# Mutating a minibinder against ribosomal protein uL23

The target is bacterial large ribosomal subunit protein uL23: MADLSLIIKPWVTEKANALSRMGKYVFMVKPEATKNEVRKALKKLYGVDAVKVDVVNARGRKRRFMRTFTPGRRYKKAIVTLKTGQTLDIIPK

The starting design is a minibinder of 87 residues: GDDEDDEELEREVRRILRELERMARRLRRAKGDRRRFEREKRRILRFASNQADRLLDQADDDDDDDVLEAVLDIVDFALRLVDAARQ

Folding the sequences together gives this model.
């Protein structure tokens, strides 16, 4: 069963429209989310088929091992490429 | 990121934008020939999408928003070139 809670929300900026014209969309997802989990969650949430998922993460803080490990970002960004012909109506304007 | 990584990314982006400009000149020369124009347009968009994919693949796990911003710039530039040529 797909874990829908991994998808936090669409990342919406003025430039996100350019990506959508190429079938690419950006989502904020939980840092523990895997590419496959994102693909499954999007299929369940929106009925779309992601042929590619790329992620952009904050760098780790391992040089701080002498203190309590400070978590990186509270989210990461997943750049999702949809199957040709599929779109998402989540970008304003 | 590291200053060396930023310089390498910037150099790569400049190379891609220059190639897009060369392709845009070919697209403009195809104006008036619908079949050729659409073919050159598809080549430009495919190239931009492929470069975006390549940069994102290289960026996995180690990068921040700098790579995404570069991808956004490349895609935006390609679309602007195509839109301008259609006028």
């Amino acid at each position: 069963m797909a874990d829908l809670s991994l998808i936090i929300k669409p990342w919406v900026t003025e430039k996100a429209n350019a990506l959508s014209r190429m079938g690419k969309y950006v989502f904020m997802v939980k840092p523990e989310a895997t590419k496959n989990e994102v693909r499954k969650a999007l299929k369940k949430l929106y009925g779309v088929d992601a042929v590619k998922v790329d992620v952009v993460n904050a760098r780790g803080r391992k040089r701080r091992f002498m203190r309590t490990f400070t978590p990186g970002r509270r989210y990461k960004k997943a750049i999702v490429t949809l199957k040709t012909g599929q779109t998402l109506d989540i970008i304003p304007k | 990121g590291d200053d060396e990584d930023d310089e390498e990314l910037e150099r790569e982006v400049r190379r891609i934008l220059r190639e897009l400009e060369r392709m845009a000149r070919r697209l403009r020369r195809a104006k008036g020939d619908r079949r050729r124009f659409e073919r050159e347009k598809r080549r430009i968009l495919r190239f931009a999408s492929n470069q975006a994919d390549r940069l994102l693949d290289q960026a996995d796990d180690d990068d921040d928003d700098d790579v995404l911003e570069a991808v956004l710039d490349i895609v935006d530039f390609a679309l602007r070139l195509v839109d301008a040529a259609r006028q």

The site on uL23 spans a helix, which carries K15, A18, L19, R21 and M22, and neighboring strands, which carry K24, V26, K52, D54, V55, V56, K77 and I79. Target loops add W11, N57 and R59. The surface thus mixes hydrophobic side chains with mostly positive charges, and the binder faces it with helix 2, helix 3 and the acidic loop between them.

All structures and outcomes here are computed, and none has been checked by experiment. Each mutant is made from and compared with the working design, the best one so far. Mutations are always in the binder.

## 1. D65P, L72M and A78Y

All three positions lie in helix 3. D65 forms a salt bridge with target K77, L72 rests against target W11, K15 and L19, and A78 grazes target M22.

Predicted affinity is far lower, and no reliable complex emerges. Proline removes a charge and tyrosine adds bulk, but the blame cannot be assigned to any one mutation.

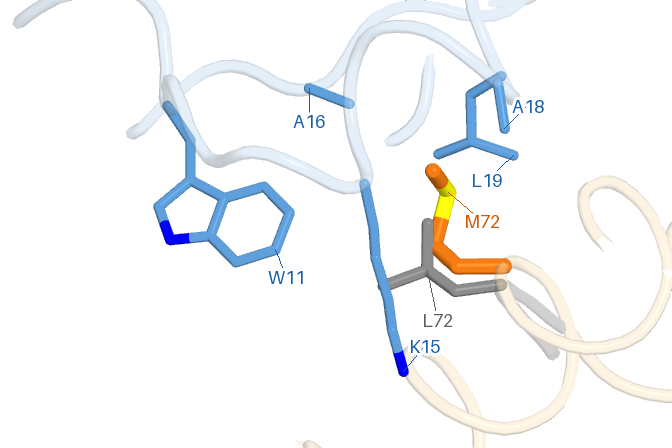
L72M overlaid on the earlier pose, with the old side chain gray, the new one orange and target W11, K15, A18 and L19 blue. In every panel, a dashed line is a polar contact in that particular model; only those that persist from model to model count as bonds in the text.

## 2. L56I

In helix 2, L56 lies against target D54 and I79. Isoleucine keeps its size but branches closer to the backbone.

The mutant comes out behind in the prediction and cannot be placed with confidence. Side-chain shape may matter here as well as hydrophobicity.

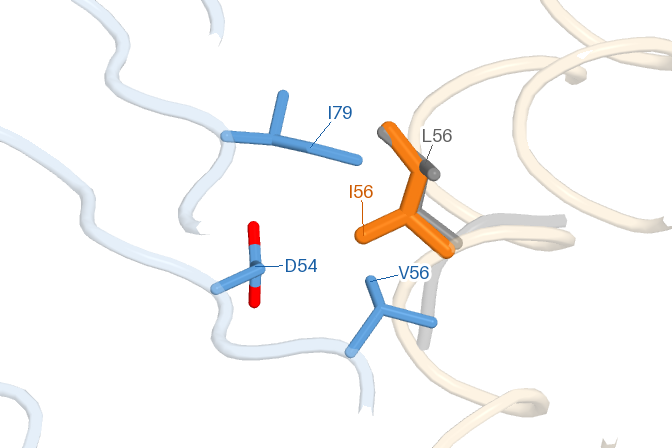
L56I beside target D54, V56 and I79.

## 3. G1L, D65Y and L72E

G1 has no lasting contact with the target, D65 pairs with target K77, and L72 covers target W11, K15 and L19.

Predicted affinity is about the same, so the working design stays. Y65 leans on target K77, while E72 hydrogen-bonds to target T13 and still touches K15 and L19. Binder L45 also settles against target M22. These gains may offset the lost salt bridge and tryptophan contact.

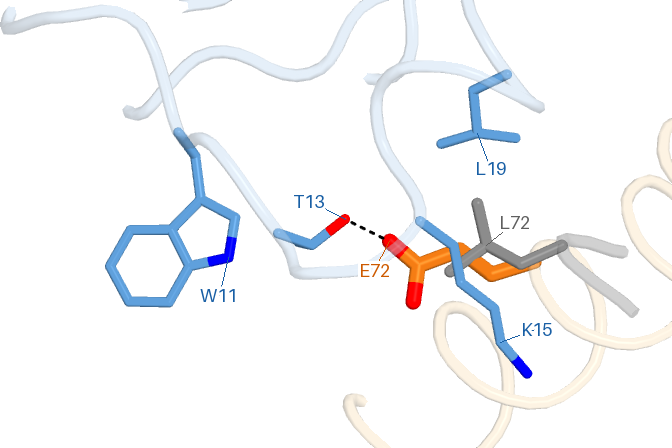
L72E among target W11, T13, K15 and L19.

## 4. L56W, D61E and D83T

L56 contacts target D54 and I79, loop residue D61 brushes target V55 and N57, and D83 in helix 3 forms a salt bridge with target R21.

This combination falls far behind in the prediction, with no dependable pose. Crowding by tryptophan and loss of the charge pair are both plausible causes.

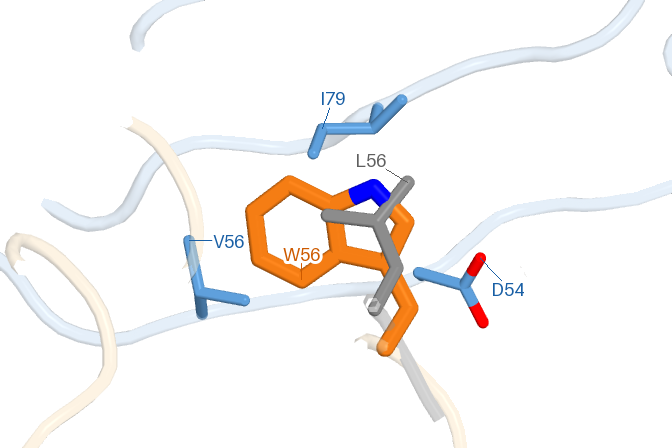
L56W near target D54, V56 and I79.

## 5. L56V

Valine shortens the side chain that meets target D54 and I79.

Predicted affinity is lower, and the binder's placement is uncertain. Like isoleucine, valine branches at the beta carbon, which may suit both the helix and this contact less well than leucine's shape does.

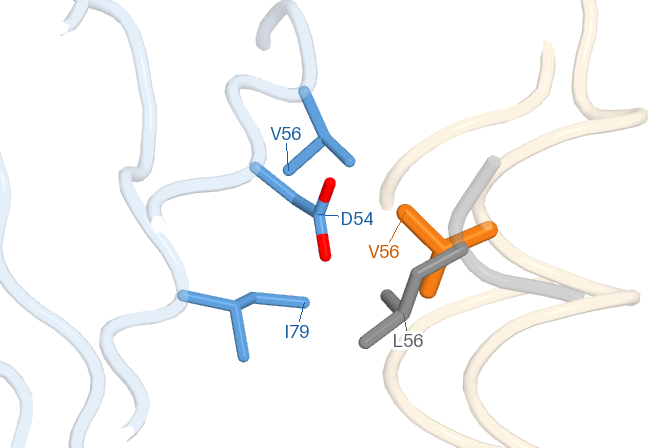
L56V facing target D54, V56 and I79.

## 6. L56Y, L68N and L72I

Three leucines change together: L56 on target D54 and I79, L68 of helix 3 on target W11, and L72 on target W11, K15 and L19.

The prediction puts this mutant far behind and finds no convincing complex. Disturbing so much hydrophobic packing at once is probably costly, though the individual effects cannot be separated.

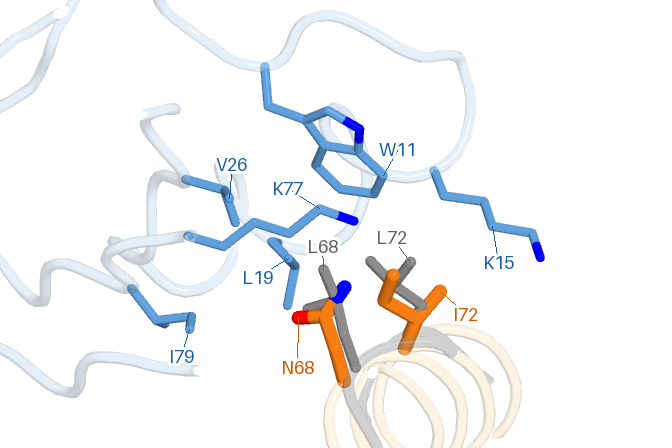
L72I and L68N with target W11, K15, L19, V26, K77 and I79.

## 7. D53W

D53 in helix 2 forms a salt bridge with target K24 and touches K52, but also sits near the like charge of target D54. Tryptophan replaces it with a large neutral ring system.

Predicted affinity is much lower, without a trustworthy pose. Either the added bulk or the missing charge could be responsible.

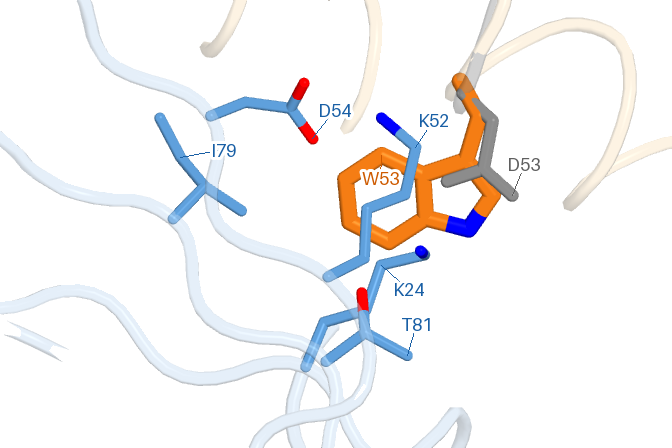
D53W overlaid on the earlier pose, near target K24, K52 and D54.

## 8. D53G

Glycine removes the same aspartate's side chain from between target K24 and K52.

This mutant also comes out far behind in the prediction, again with no settled pose. Glycine can weaken a helix, but similar results from very large and very small replacements suggest that the carboxylate itself matters.

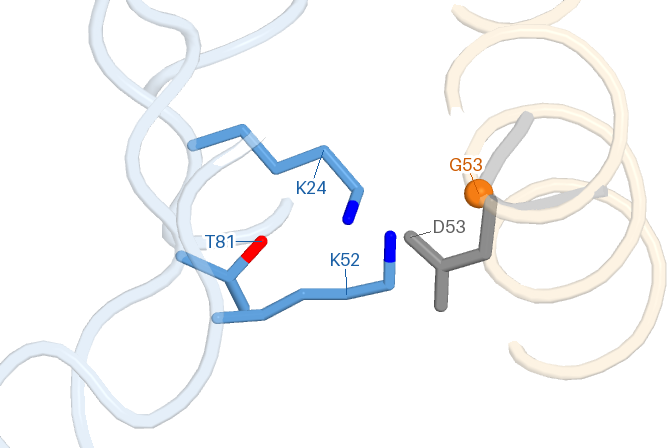
D53G overlaid on the earlier pose, near target K24, K52 and T81.

## 9. L79V

L79 in helix 3 meets A18 and R21 on the target helix. Valine is shorter but still hydrophobic.

Predicted affinity is higher, and L79V enters the working design. V79 keeps both partners. Binder S49 now reaches target M22 and binder D65 gains a backbone hydrogen bond with target N57, while binder L68 leaves target W11. The smaller side chain may let the binder seat itself more snugly.

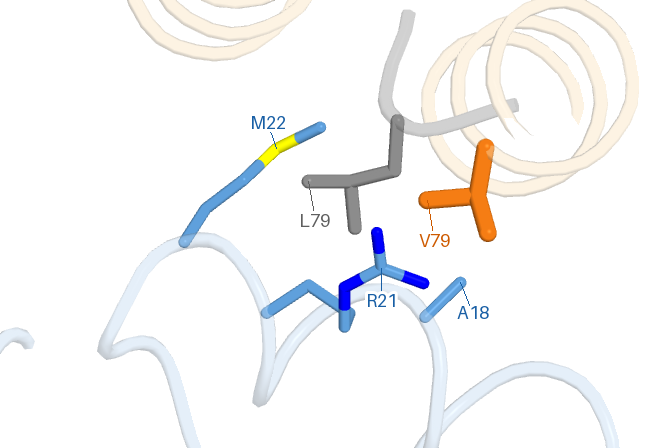
L79V against target A18, R21 and M22.

## 10. L72F

An aromatic ring replaces the leucine lying on target W11, K15 and L19.

The mutant comes out behind in the prediction. F72 keeps those partners and adds target V26, and binder D63 and E69 pick up target R59 and K15, respectively. However, the backbone hydrogen bonds to target N57 and the salt bridge to target K77 disappear. The ring may shift the binder enough to break those polar links.

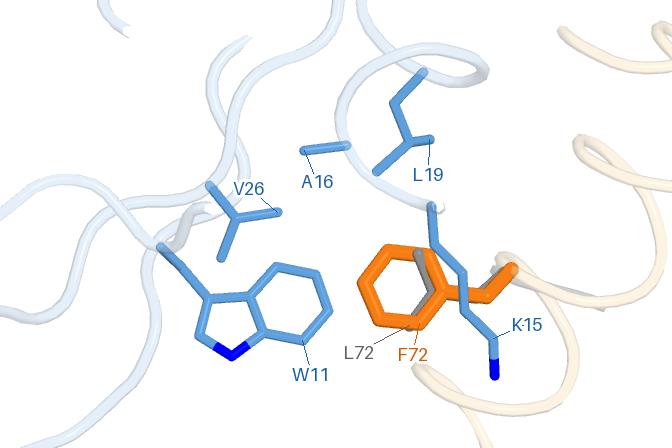
L72F among target W11, K15, L19 and V26.

## 11. V75A

V75, one turn from binder V79, touches target A18, L19 and M22. Alanine trims it to a methyl group.

This mutant comes out ahead in the prediction, and V75A is carried forward. A75 retains the same partners. Binder D60 gains a hydrogen bond to the backbone of target V55, while binder D63 loses its backbone bond with target N57. As at position 79, less bulk seems to fit the target helix better.

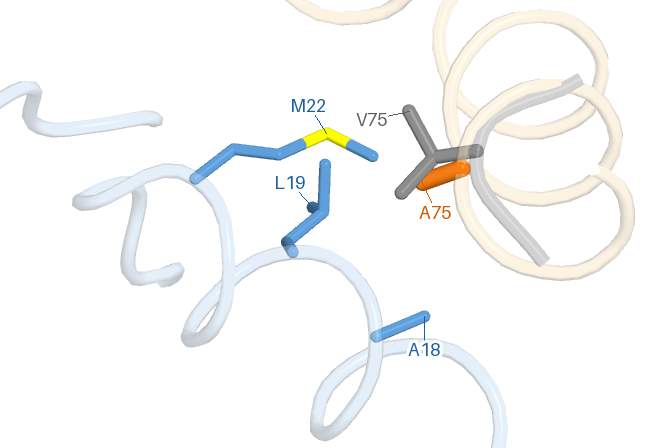
V75A opposite target A18, L19 and M22.

## 12. L56A

Alanine now replaces the leucine that spans target D54 and I79.

The result is lower predicted affinity. A56 still touches target D54 but no longer reaches I79, and binder D60 loses its bond to target V55. Position 56 probably needs more hydrophobic surface than a methyl group offers.

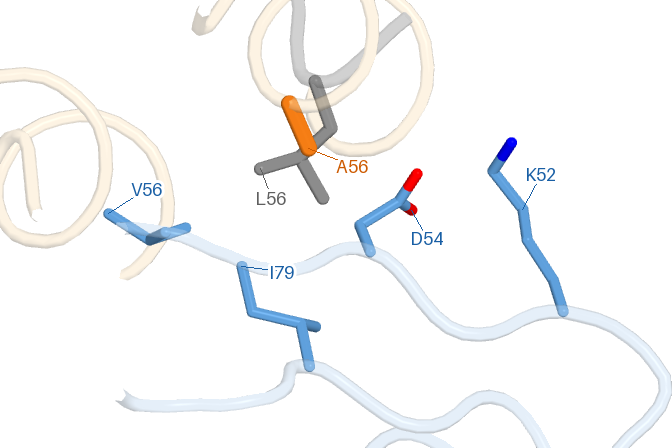
L56A with target K52, D54, V56 and I79.

## 13. L45Y, D63V and L68F

L45 in helix 2 only skims target M22, and loop residue D63 has marginal contact with target V55 and N57. L68 by now sits on target V56 and I79.

Predicted affinity is higher, and all three mutations join the working design. Y45 lies against target R21 and M22 and hydrogen-bonds to the arginine. V63 touches target V56 and makes backbone hydrogen bonds with V55 and N57, much as a neighboring strand would. F68 extends across target W11, V26, V56, K77 and I79.

Binder D53 adds a salt bridge with target K52 and binder D62 meets target V55 and N57. Binder D60 gives up its bonds to target K35 and V55 but escapes the like charge of D54. Fuller packing and backbone pairing probably both help, although no single mutation can take the credit.

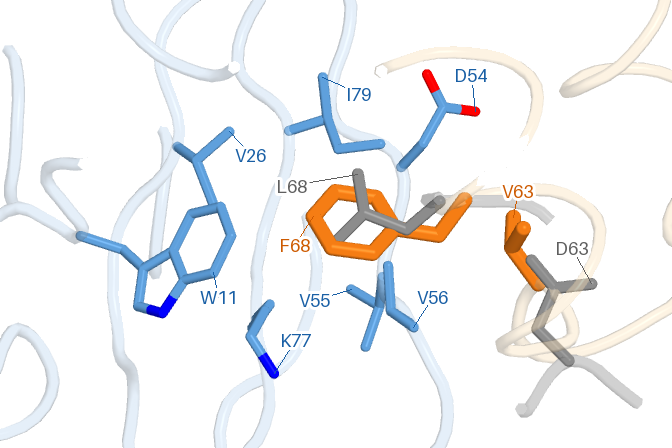
L68F and D63V with target W11, V26, V55, V56, K77 and I79.

## 14. S49G

S49 in helix 2 rests on target M22, and glycine removes its side chain.

The prediction is essentially level, and the working design keeps serine. G49 only grazes target M22 and K24, and binder D53 loses its packing against target K52. These contacts appear to contribute little.

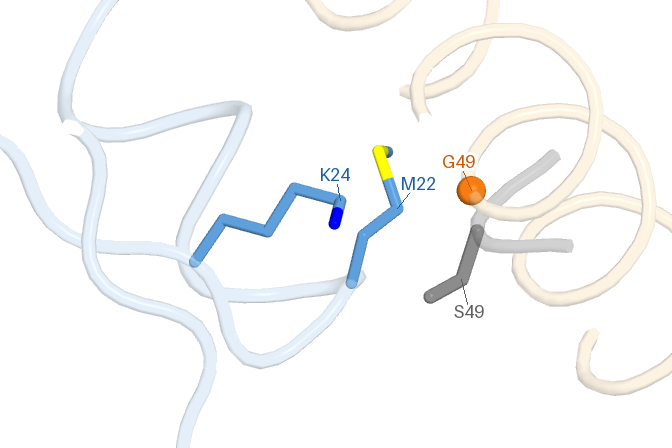
S49G near target M22 and K24.

## 15. F68I

Isoleucine replaces the ring that contacts target W11, V26, V56, K77 and I79.

In the prediction, the mutant comes out behind. I68 keeps only target V56 and I79. Despite new packing elsewhere, binder Y45 loses its hydrogen bond to target R21 and binder D62 its salt bridge with target K76. This single change suggests that phenylalanine fills space a smaller aliphatic residue cannot.

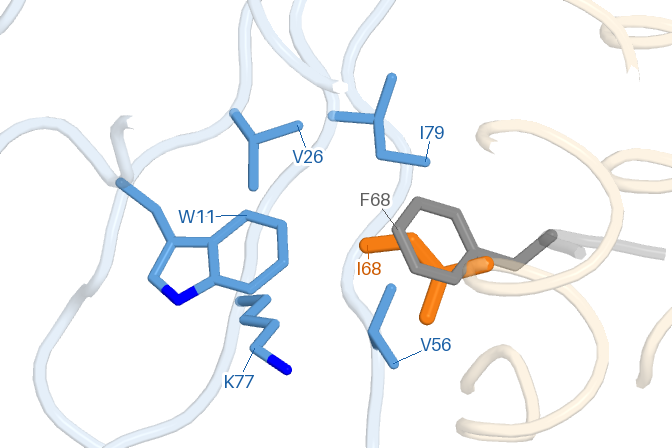
F68I among target W11, V26, V56, K77 and I79.

## 16. L56I

L56 still contacts target D54 and I79, and isoleucine is tried again in the updated working design.

This time predicted affinity is about unchanged, and leucine stays. I56 touches target D54 but not I79, and binder D62 loses its salt bridge with target K76. The contacts do not explain the tolerance; perhaps the remodelled interface absorbs a change that the starting one could not.

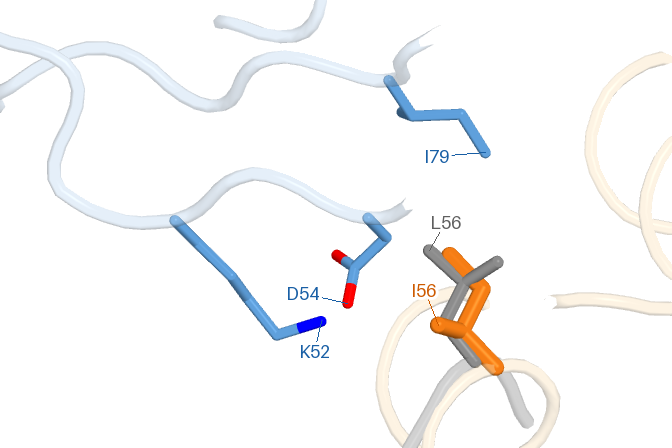
L56I beside target K52, D54 and I79.

## What uL23 wants from a binder

The best design carries L45Y, D63V, L68F, V75A and L79V. Its interface is confidently modelled, and its predicted affinity is far higher than that of the starting design.

Its sequence is: GDDEDDEELEREVRRILRELERMARRLRRAKGDRRRFEREKRRIYRFASNQADRLLDQADDDVDDDVFEAVLDIADFAVRLVDAARQ

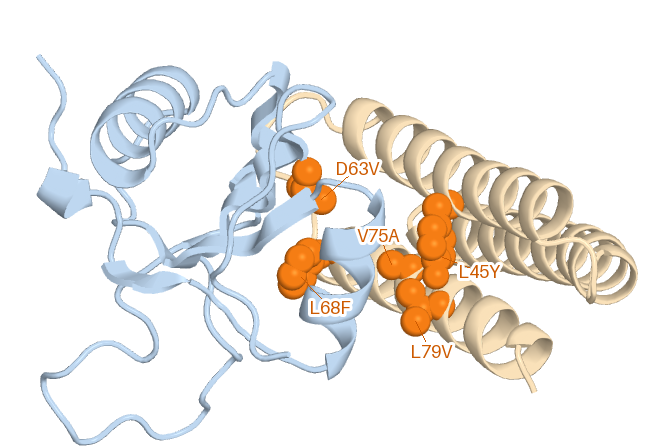
The final complex, with the target pale blue, the binder pale orange and side chains that differ from the start as orange spheres.

The predictions favor hydrophobic side chains sized to each part of the site: compact ones at binder positions 75 and 79, facing target A18, and phenylalanine at 68, over the patch around target W11, V26 and I79. No replacement tried beats leucine at binder 56 or 72, although isoleucine at 56 is tolerated in the final design, and glutamate at 72 in one combination.

Among polar contacts, they favor aspartate at binder 53, paired with target K24 and K52. Tyrosine at 45 and valine at 63, with its backbone bonded to the target strand, are supported only as part of a combined change.

The predictions argue against replacing binder D53, shrinking L56 or F68, or putting phenylalanine at 72, where extra packing comes with the loss of backbone hydrogen bonds elsewhere.